# Side-chain recognition between a minibinder and a Bacillus UmuC domain

The target was a UmuC domain-containing protein from Bacillus, and the sequence used may represent a single domain of it.

Target sequence: MYDYSILPNRIILCVDLRSFYASISCIKMGLDPMYTQLAVVGDVNRNGSFVLAATHPLKELGVKKMARLYEIPRRKDILVINPIMGTYIKCSNYITKLALQYVPIEDFHQYSIDEFFMDITDSIHLFTNDPYEFALKFKREIYAKTQIECTIGIDPNPLMSKIALDIDVDVK

Starting minibinder, 66 residues: GWTEEVLIEDDDDYRVYVRKSKDNPNIAKFTIEKKVDDHIIRFEQEVDISSGGGLILLFAKIIAKL

Structure prediction before any mutation:
Amino acid sequence: MYDYSILPNRIILCVDLRSFYASISCIKMGLDPMYTQLAVVGDVNRNGSFVLAATHPLKELGVKKMARLYEIPRRKDILVINPIMGTYIKCSNYITKLALQYVPIEDFHQYSIDEFFMDITDSIHLFTNDPYEFALKFKREIYAKTQIECTIGIDPNPLMSKIALDIDVDVK
Amino acid sequence: GWTEEVLIEDDDDYRVYVRKSKDNPNIAKFTIEKKVDDHIIRFEQEVDISSGGGLILLFAKIIAKL
Repeated sequence: MYDYSILPNRIILCVDLRSFYASISCIKMGLDPMYTQLAVVGDVNRNGSFVLAATHPLKELGVKKMARLYEIPRRKDILVINPIMGTYIKCSNYITKLALQYVPIEDFHQYSIDEFFMDITDSIHLFTNDPYEFALKFKREIYAKTQIECTIGIDPNPLMSKIALDIDVDVK
Repeated sequence: GWTEEVLIEDDDDYRVYVRKSKDNPNIAKFTIEKKVDDHIIRFEQEVDISSGGGLILLFAKIIAKL
């Protein structure tokens, strides 16, 4: 007989595309994001522009979240560029298409341009027994096809802090 | 509240709309509709436009650069 205190857990992947804008911009310029100090800002001609994304090497120099252009060190080895937002959205579309090979649209949730969730609970059995193995395979596929690294969190409980932020915005 | 949504880009692969906050003139909300196969996947991002138009300038210039 079923015990109501034993509820089935969901298997939710939280996929965060690392330094998304900066990575795509590096790749388009023929540069390696792992070895390039690059920031994408809203407008290179406006010193108060926000840093939209930065490569990991640049973050290691102390460029923080919510940084402004004027906070970036002025160095020859640091590239600061305008965004190519249409290209970023098209890359997001491609990655979504990859995700939808594993889950139906109802189990996919776009949180931001570089972060999305996949509920793989009902689909995972078609591929593997192990959520960790699934996540690694998917992470490797994204990298192989796009050169974009990602971080994947696996959460057995679907109530995430980032989902709670969407509830606080006047959304039906 | 928010102002009426204004379509600022309609690409074969996506659409972008913008609204401004009525309560804070430095905040805009962008709505992006991703066109993936037969699906429209919609999400929103709030941005601070106080310094002369970070993401707004970005989207206004995208069409000219593509």

The site centred on a target helix bearing nonpolar Met85 and Ile89, polar Asn93 and Thr96, and charged Lys90 and Lys97. Beside it lay the target segment from Ile105 to Ile113. The binder covered this surface with β-strands, while its own helix rested against target Met85.

All structures and binding outcomes described here were computed, not measured. A script chose the swaps and applied them to the parent sequence, meaning the best binder found up to that point. Swaps always refer to binder residues.

## 1. Asp11Tyr + Gln45Met

Under Asp11Tyr + Gln45Met, the predicted interface became far weaker. Binder Asp11, on the first strand, had grazed target Lys90, and binder Gln45, on the fourth, had lain at the edge of target Tyr21, Ser112 and Ile113. Removing a negative charge near a lysine may have hurt, but the variant could not be placed reliably, and such faint contacts explained little.

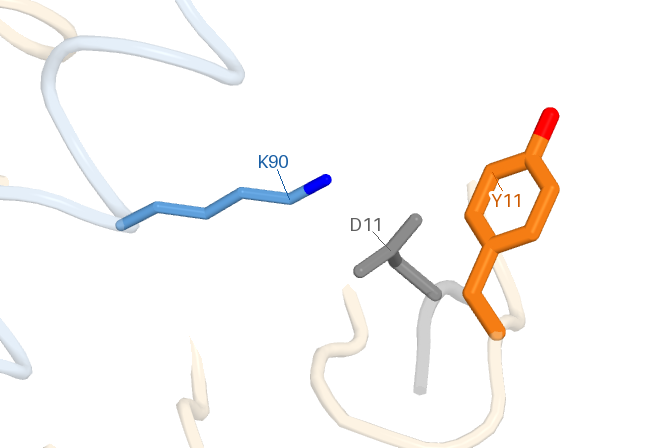
Asp11Tyr near target Lys90, overlaid on the parent pose, with the old side chain gray, the new one orange and target residues blue. Each close-up shows one of several predicted models, with close polar atoms joined by dashes; the text counts only contacts that most of the models share.

## 2. Phe43Arg + Ile62Asn

Introduced into the parent sequence, Phe43Arg + Ile62Asn produced a large loss in predicted binding. Binder Phe43, on the fourth strand, had rested on target Gln110, Ser112 and Ile113, while Ile62 in the binder helix had met target Met85. Both swaps put polar groups in place of nonpolar packing, so either might explain why no dependable pose emerged.

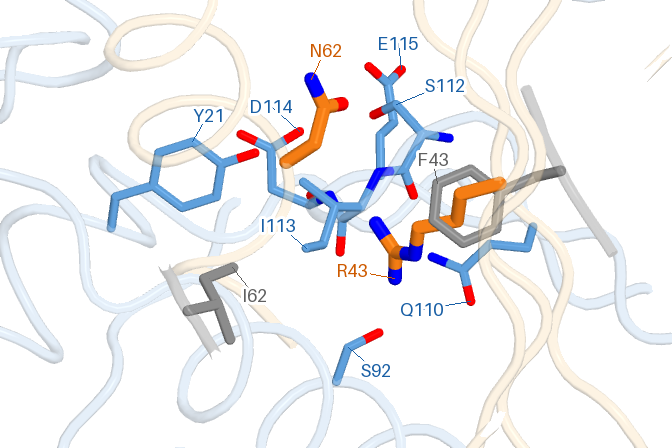
Phe43Arg + Ile62Asn overlaid on the parent pose, near target Gln110, Ser112 and Ile113.

## 3. Gln45Arg + Leu58Ile

The computed effect of Gln45Arg + Leu58Ile on binding was strongly unfavorable. Leu58, in the binder helix, had covered target Pro83 and Met85. Isoleucine branches closer to the backbone and suits helices less well, while arginine added charge at the lightly engaged position 45. With the variant's placement uncertain, neither explanation could be preferred.

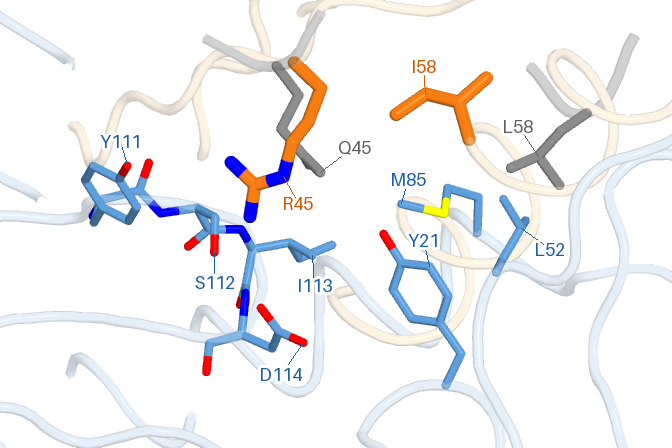
Gln45Arg + Leu58Ile overlaid on the parent pose, with target Tyr21, Met85 and Ile113.

## 4. Val36Lys + Ile62Leu

In this binder, Val36Lys + Ile62Leu sharply reduced predicted binding. Binder Val36, on the third strand, had nestled against target Asn93, Thr96 and Lys97, so a lysine there plausibly met charge repulsion. The second swap reshaped a side chain touching target Met85 and may also have contributed. No reliable pose was available to distinguish them.

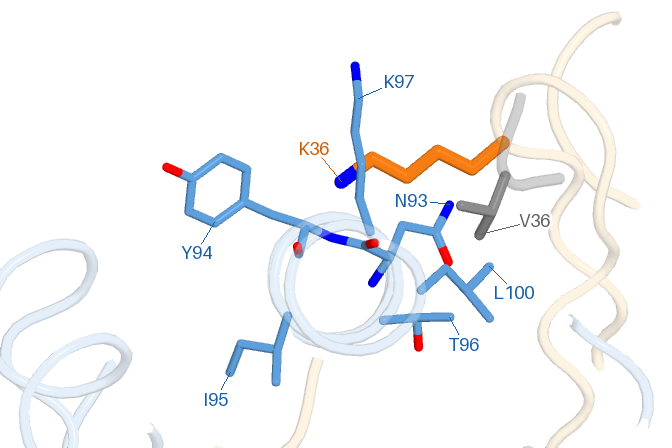
Val36Lys overlaid on the parent pose, beside target Asn93, Thr96 and Lys97.

## 5. Val36Gln + Leu58Phe

Under Val36Gln + Leu58Phe, the modelled interface became much weaker. The compact valine against the target helix again gave way to a longer, polar residue, and a rigid ring replaced the leucine beside target Pro83 and Met85. The binder found no convincing placement. Since glutamine is neutral, any problem shared by the two position 36 swaps probably went beyond charge.

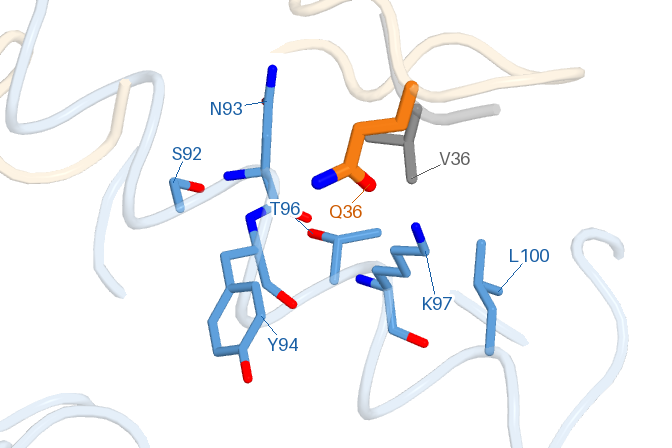
Val36Gln overlaid on the parent pose, with target Asn93, Thr96, Lys97 and Leu100.

## 6. Glu44Arg + Gly52Asp

Introduced into the parent sequence, Glu44Arg + Gly52Asp produced a gain in predicted binding. Binder position 44, on the fourth strand, only brushed target Tyr111 before and after. In a binder loop, Gly52 had made a backbone hydrogen bond to target Arg46, whereas Asp52 lightly touched target Gly42 and Phe50.

These contacts did not explain the gain, although an acidic residue might suit a target region containing Arg46 and Arg68. Both swaps were carried forward into the new parent sequence.

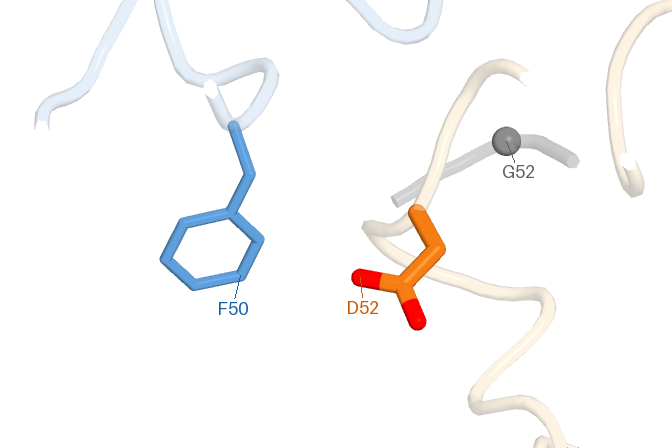
Gly52Asp near target Phe50, with the previous binder overlaid on the new pose.

## 7. Tyr14Phe + Leu57Phe

The predicted effect of Tyr14Phe + Leu57Phe on binding was roughly neutral. On the binder's second strand, Phe14 kept the tyrosine's contacts with target Gly86, Ile89 and Lys90, suggesting that the ring mattered more than the hydroxyl. In the binder helix, position 57 exchanged target Asn82 for Gly42 and Asp43. Neither swap was kept.

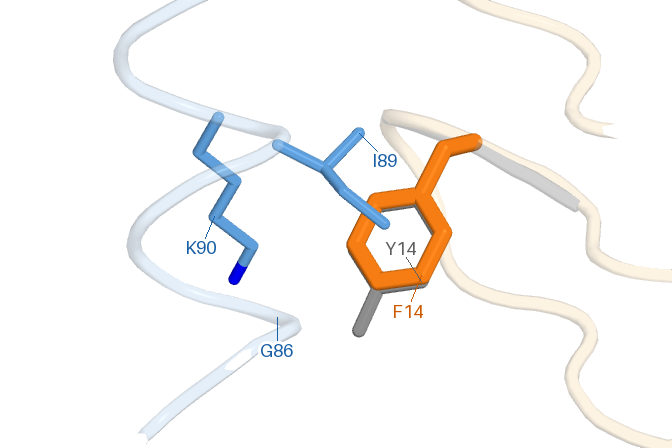
Tyr14Phe against target Gly86, Ile89 and Lys90.

## 8. Asp11Pro + Lys29Leu

In this binder, Asp11Pro + Lys29Leu greatly reduced computed binding. In the parent sequence, Asp11 now formed a salt bridge with target Lys90, while binder Lys29, on the third strand, skimmed target Asp170. Neither replacement held a steady contact.

The binder shifted, and although its Asp10 took over the bridge, packing against target Phe50 and Met85 was lost. Proline, which lacks a backbone amide hydrogen, may also have disturbed the first strand.

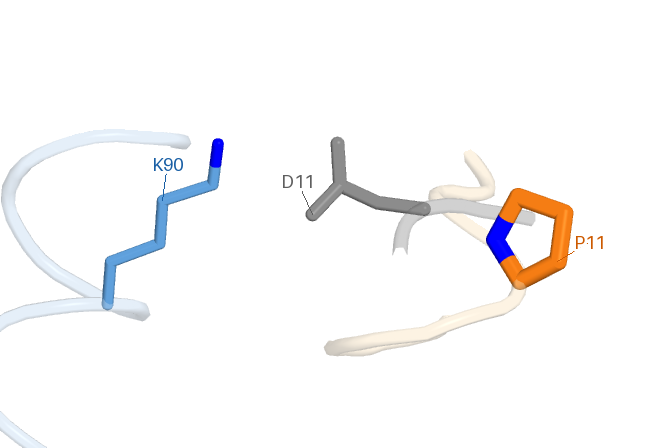
Asp11Pro beside target Lys90.

## 9. Lys34Leu + Leu58Tyr

Under Lys34Leu + Leu58Tyr, the predicted interface became stronger. Binder Lys34, on the third strand, had hydrogen-bonded to target Ser92, Thr96 and Gln110. Leucine gave up those bonds but still lay against target Asn93 and Gln110, perhaps avoiding the cost of stripping water from a charged group. Binder Tyr58 met target Met85, as leucine had.

As the pose adjusted, binder Asp13 and Asp52 gained salt bridges to target Lys90 and Arg68, respectively. Binder Val36 traded target Asn93 for Leu100, and binder Ser51 left target Phe50. Neither swap could be credited alone, and both entered the parent sequence.

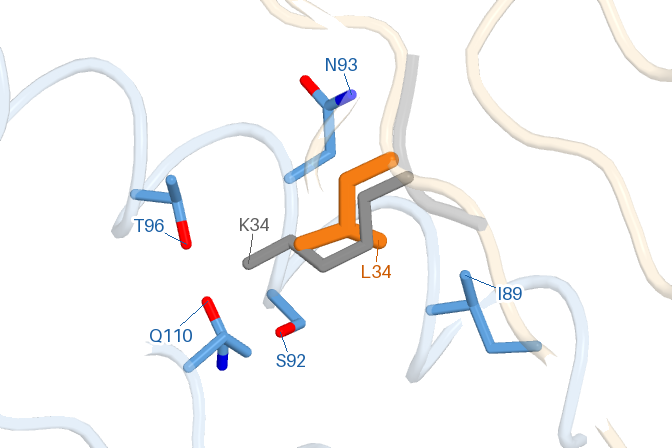
Lys34Leu among target Ser92, Asn93, Thr96 and Gln110.

## 10. Leu55Gln + Leu57Ala

Introduced into the parent sequence, Leu55Gln + Leu57Ala produced a large loss in modelled binding. Binder loop position 55 moved its glancing contacts from target Gly42 and Arg46 to Tyr21 and Leu52. Binder Leu57 had leaned on target Asp43 and shared a backbone hydrogen bond with target Gly42; alanine merely packed against that glycine.

Binder Gly53 also lost its backbone bond to target Phe50, and binder Ile56 and Ile32 parted from target Leu52 and Ile89. The swaps may have unsettled the loop leading into the binder helix.

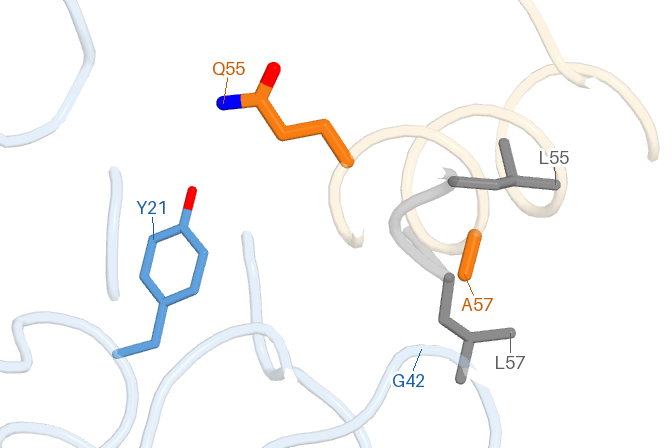
Leu55Gln + Leu57Ala near target Tyr21 and Gly42, with the parent overlaid on the new pose.

## 11. Lys35Tyr + Arg42Lys

The computed effect of Lys35Tyr + Arg42Lys on binding was strongly unfavorable. Binder Arg42, on the fourth strand, had formed salt bridges with target Asp168 and Asp170. Lysine kept the charge but no lasting contact, possibly because it lacks arginine's broad guanidinium group.

On the third strand, binder position 35 lost its backbone hydrogen bond to target Asn93, so the blame could not be assigned to one swap. The shifted pose also broke the bridges from binder Asp13 to target Lys90 and from binder Arg44 to target Asp168.

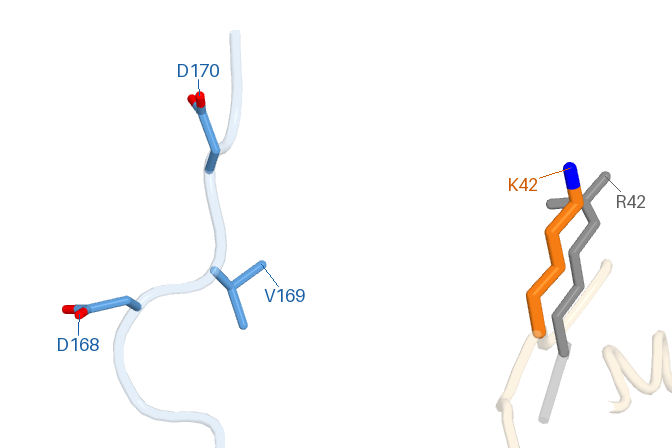
Arg42Lys beside target Asp168, Val169 and Asp170.

## 12. Leu55Met + Phe59Tyr

In this binder, Leu55Met + Phe59Tyr reduced predicted binding. Binder Met55 reached target Met85, while position 59 in the binder helix stayed peripheral. The pose moved, separating binder Ile32 from target Ile89 and binder Arg42 from target Asp170. Binder Arg44 picked up that aspartate, but the new contacts apparently did not repay the losses.

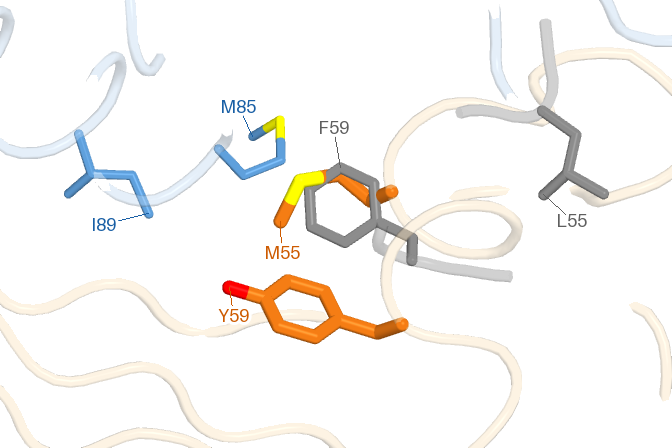
Leu55Met + Phe59Tyr near target Met85 and Ile89, with the parent overlaid on the new pose.

## 13. Asp11Val + Ile40Asn

Under Asp11Val + Ile40Asn, the modelled interface became weaker. Valine could not keep the salt bridge to target Lys90, and binder Asp13 lost its bridge too. Binder Ile40, on the fourth strand, had paired backbone to backbone with target Asp170 and lain against that residue and target Lys172. Asparagine, a poorer strand former, held neither. Either loss could have mattered, as could those of the binder loop at target Phe50 and Arg68.

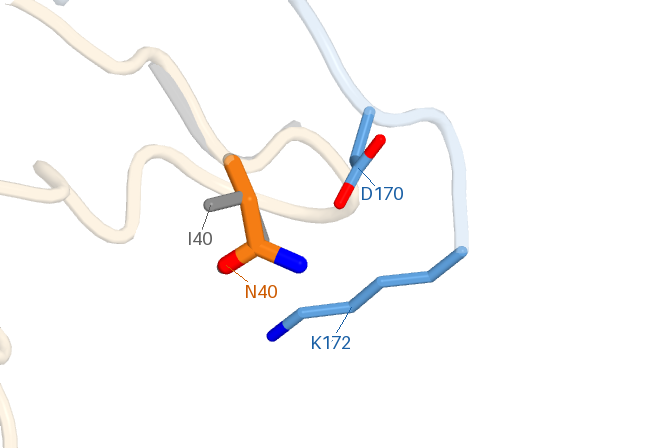
Ile40Asn beside target Asp170 and Lys172.

## 14. Leu55Pro + Ile56Val

Introduced into the parent sequence, Leu55Pro + Ile56Val produced a loss in predicted binding. The shorter Val56 no longer held target Leu52, which binder Pro55 contacted instead. Backbone hydrogen bonds from binder Gly53 and Leu57 to target Phe50 and Gly42 disappeared, as did binder Ile32's contact with target Ile89. Reaching the same target leucine therefore seemed insufficient without the loop's backbone fit.

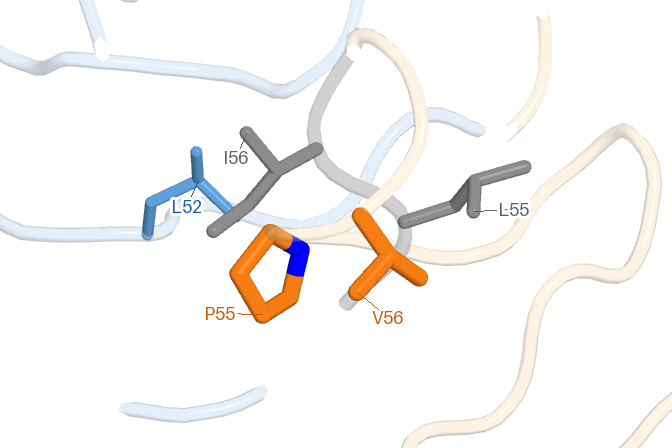
Leu55Pro + Ile56Val around target Leu52, with the parent overlaid on the new pose.

## 15. Leu57Ser + Phe59Tyr

The predicted effect of Leu57Ser + Phe59Tyr on binding was essentially null. Binder Ser57 touched target Gly42 and hydrogen-bonded to its backbone, while binder Tyr59 only grazed target Ile89. In the shifted pose, new packing by binder Ile32 and Asp52 may have offset lost salt bridges to target Arg68, Asp168 and Asp170. Position 57 appeared not to require bulk, but the parent sequence was retained.

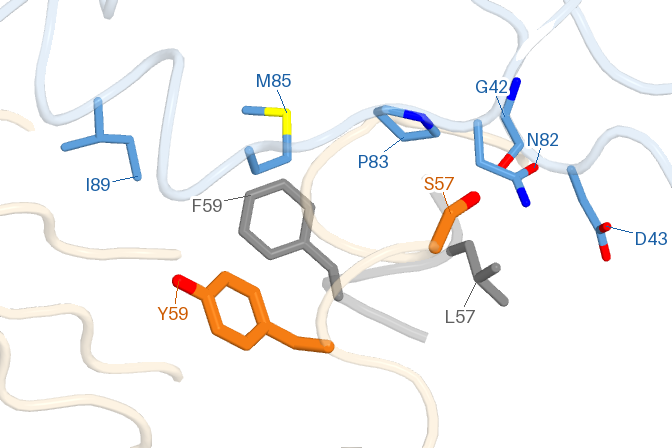
Leu57Ser + Phe59Tyr with target Gly42, Asp43, Met85 and Ile89.

## 16. His39Leu + Phe43Leu

In this binder, His39Leu + Phe43Leu severely reduced computed binding. On the fourth strand, binder Leu39 kept the histidine's contact with target Ile105. Binder Leu43 still met target Gln110 and Ser112 but exchanged Ile113 for Ile167.

The binder moved, losing the contacts of its Asp11 and Tyr14 with target Lys90 and of its Ile32 with target Ile89. Together with design 2, this suggested that the flat phenylalanine ring helped seat the sheet, although position 43 was never changed alone.

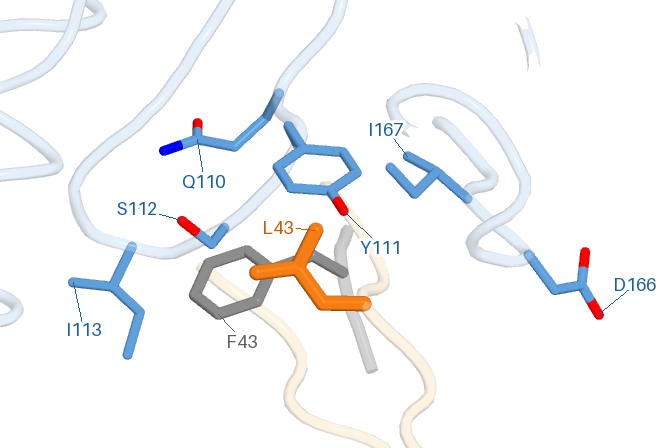
Phe43Leu among target Gln110, Ser112, Ile113 and Ile167.

## What the target wanted from a binder

The best design overall was design 9, which carried Lys34Leu + Glu44Arg + Gly52Asp + Leu58Tyr. It was predicted to bind better than the starting minibinder, and its interface was modelled with confidence.

Final sequence: GWTEEVLIEDDDDYRVYVRKSKDNPNIAKFTIELKVDDHIIRFRQEVDISSDGGLILYFAKIIAKL

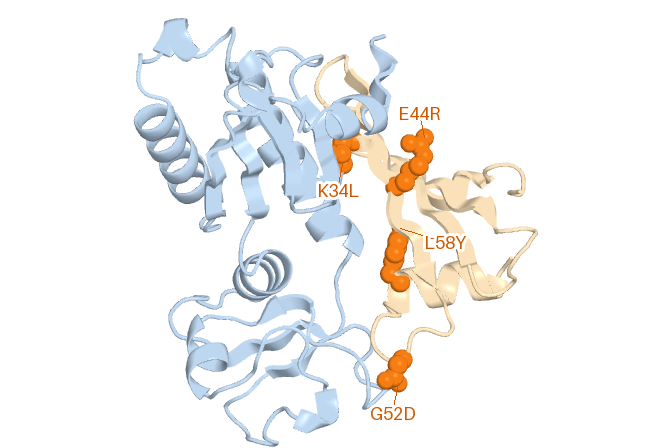
The final complex, with the target pale blue, the binder pale orange and the side chains of Lys34Leu + Glu44Arg + Gly52Asp + Leu58Tyr as orange spheres.

Because all swaps came in pairs, preferences at single positions remained inferences. The predictions favored a nonpolar binder face, with an aromatic ring at position 14 and aliphatic Ile32, Leu34 and Val36 along the target helix. Binder Ile41 and Phe43 covered the target segment from Ile105 to Ile113, and binder Tyr58 met target Met85.

Around that face, they favored complementary charges: binder Asp11 and Asp13 for target Lys90, binder Asp37 for target Lys97, binder Asp52 for target Arg68, and binder Arg42 and Arg44 for the acidic target strand bearing Asp168 and Asp170. Backbone hydrogen bonds from binder Lys35, Ile40, Gly53 and Leu57 completed the fit, along with binder Ile56 against target Leu52.

Binder positions 14, 57 and 59 tolerated some change. The predictions disfavored designs that removed the acid at 11, put long polar residues at 36, or replaced Ile40, Arg42, Phe43, Gln45, Leu55 or Ile62, even when some of those swaps looked chemically conservative.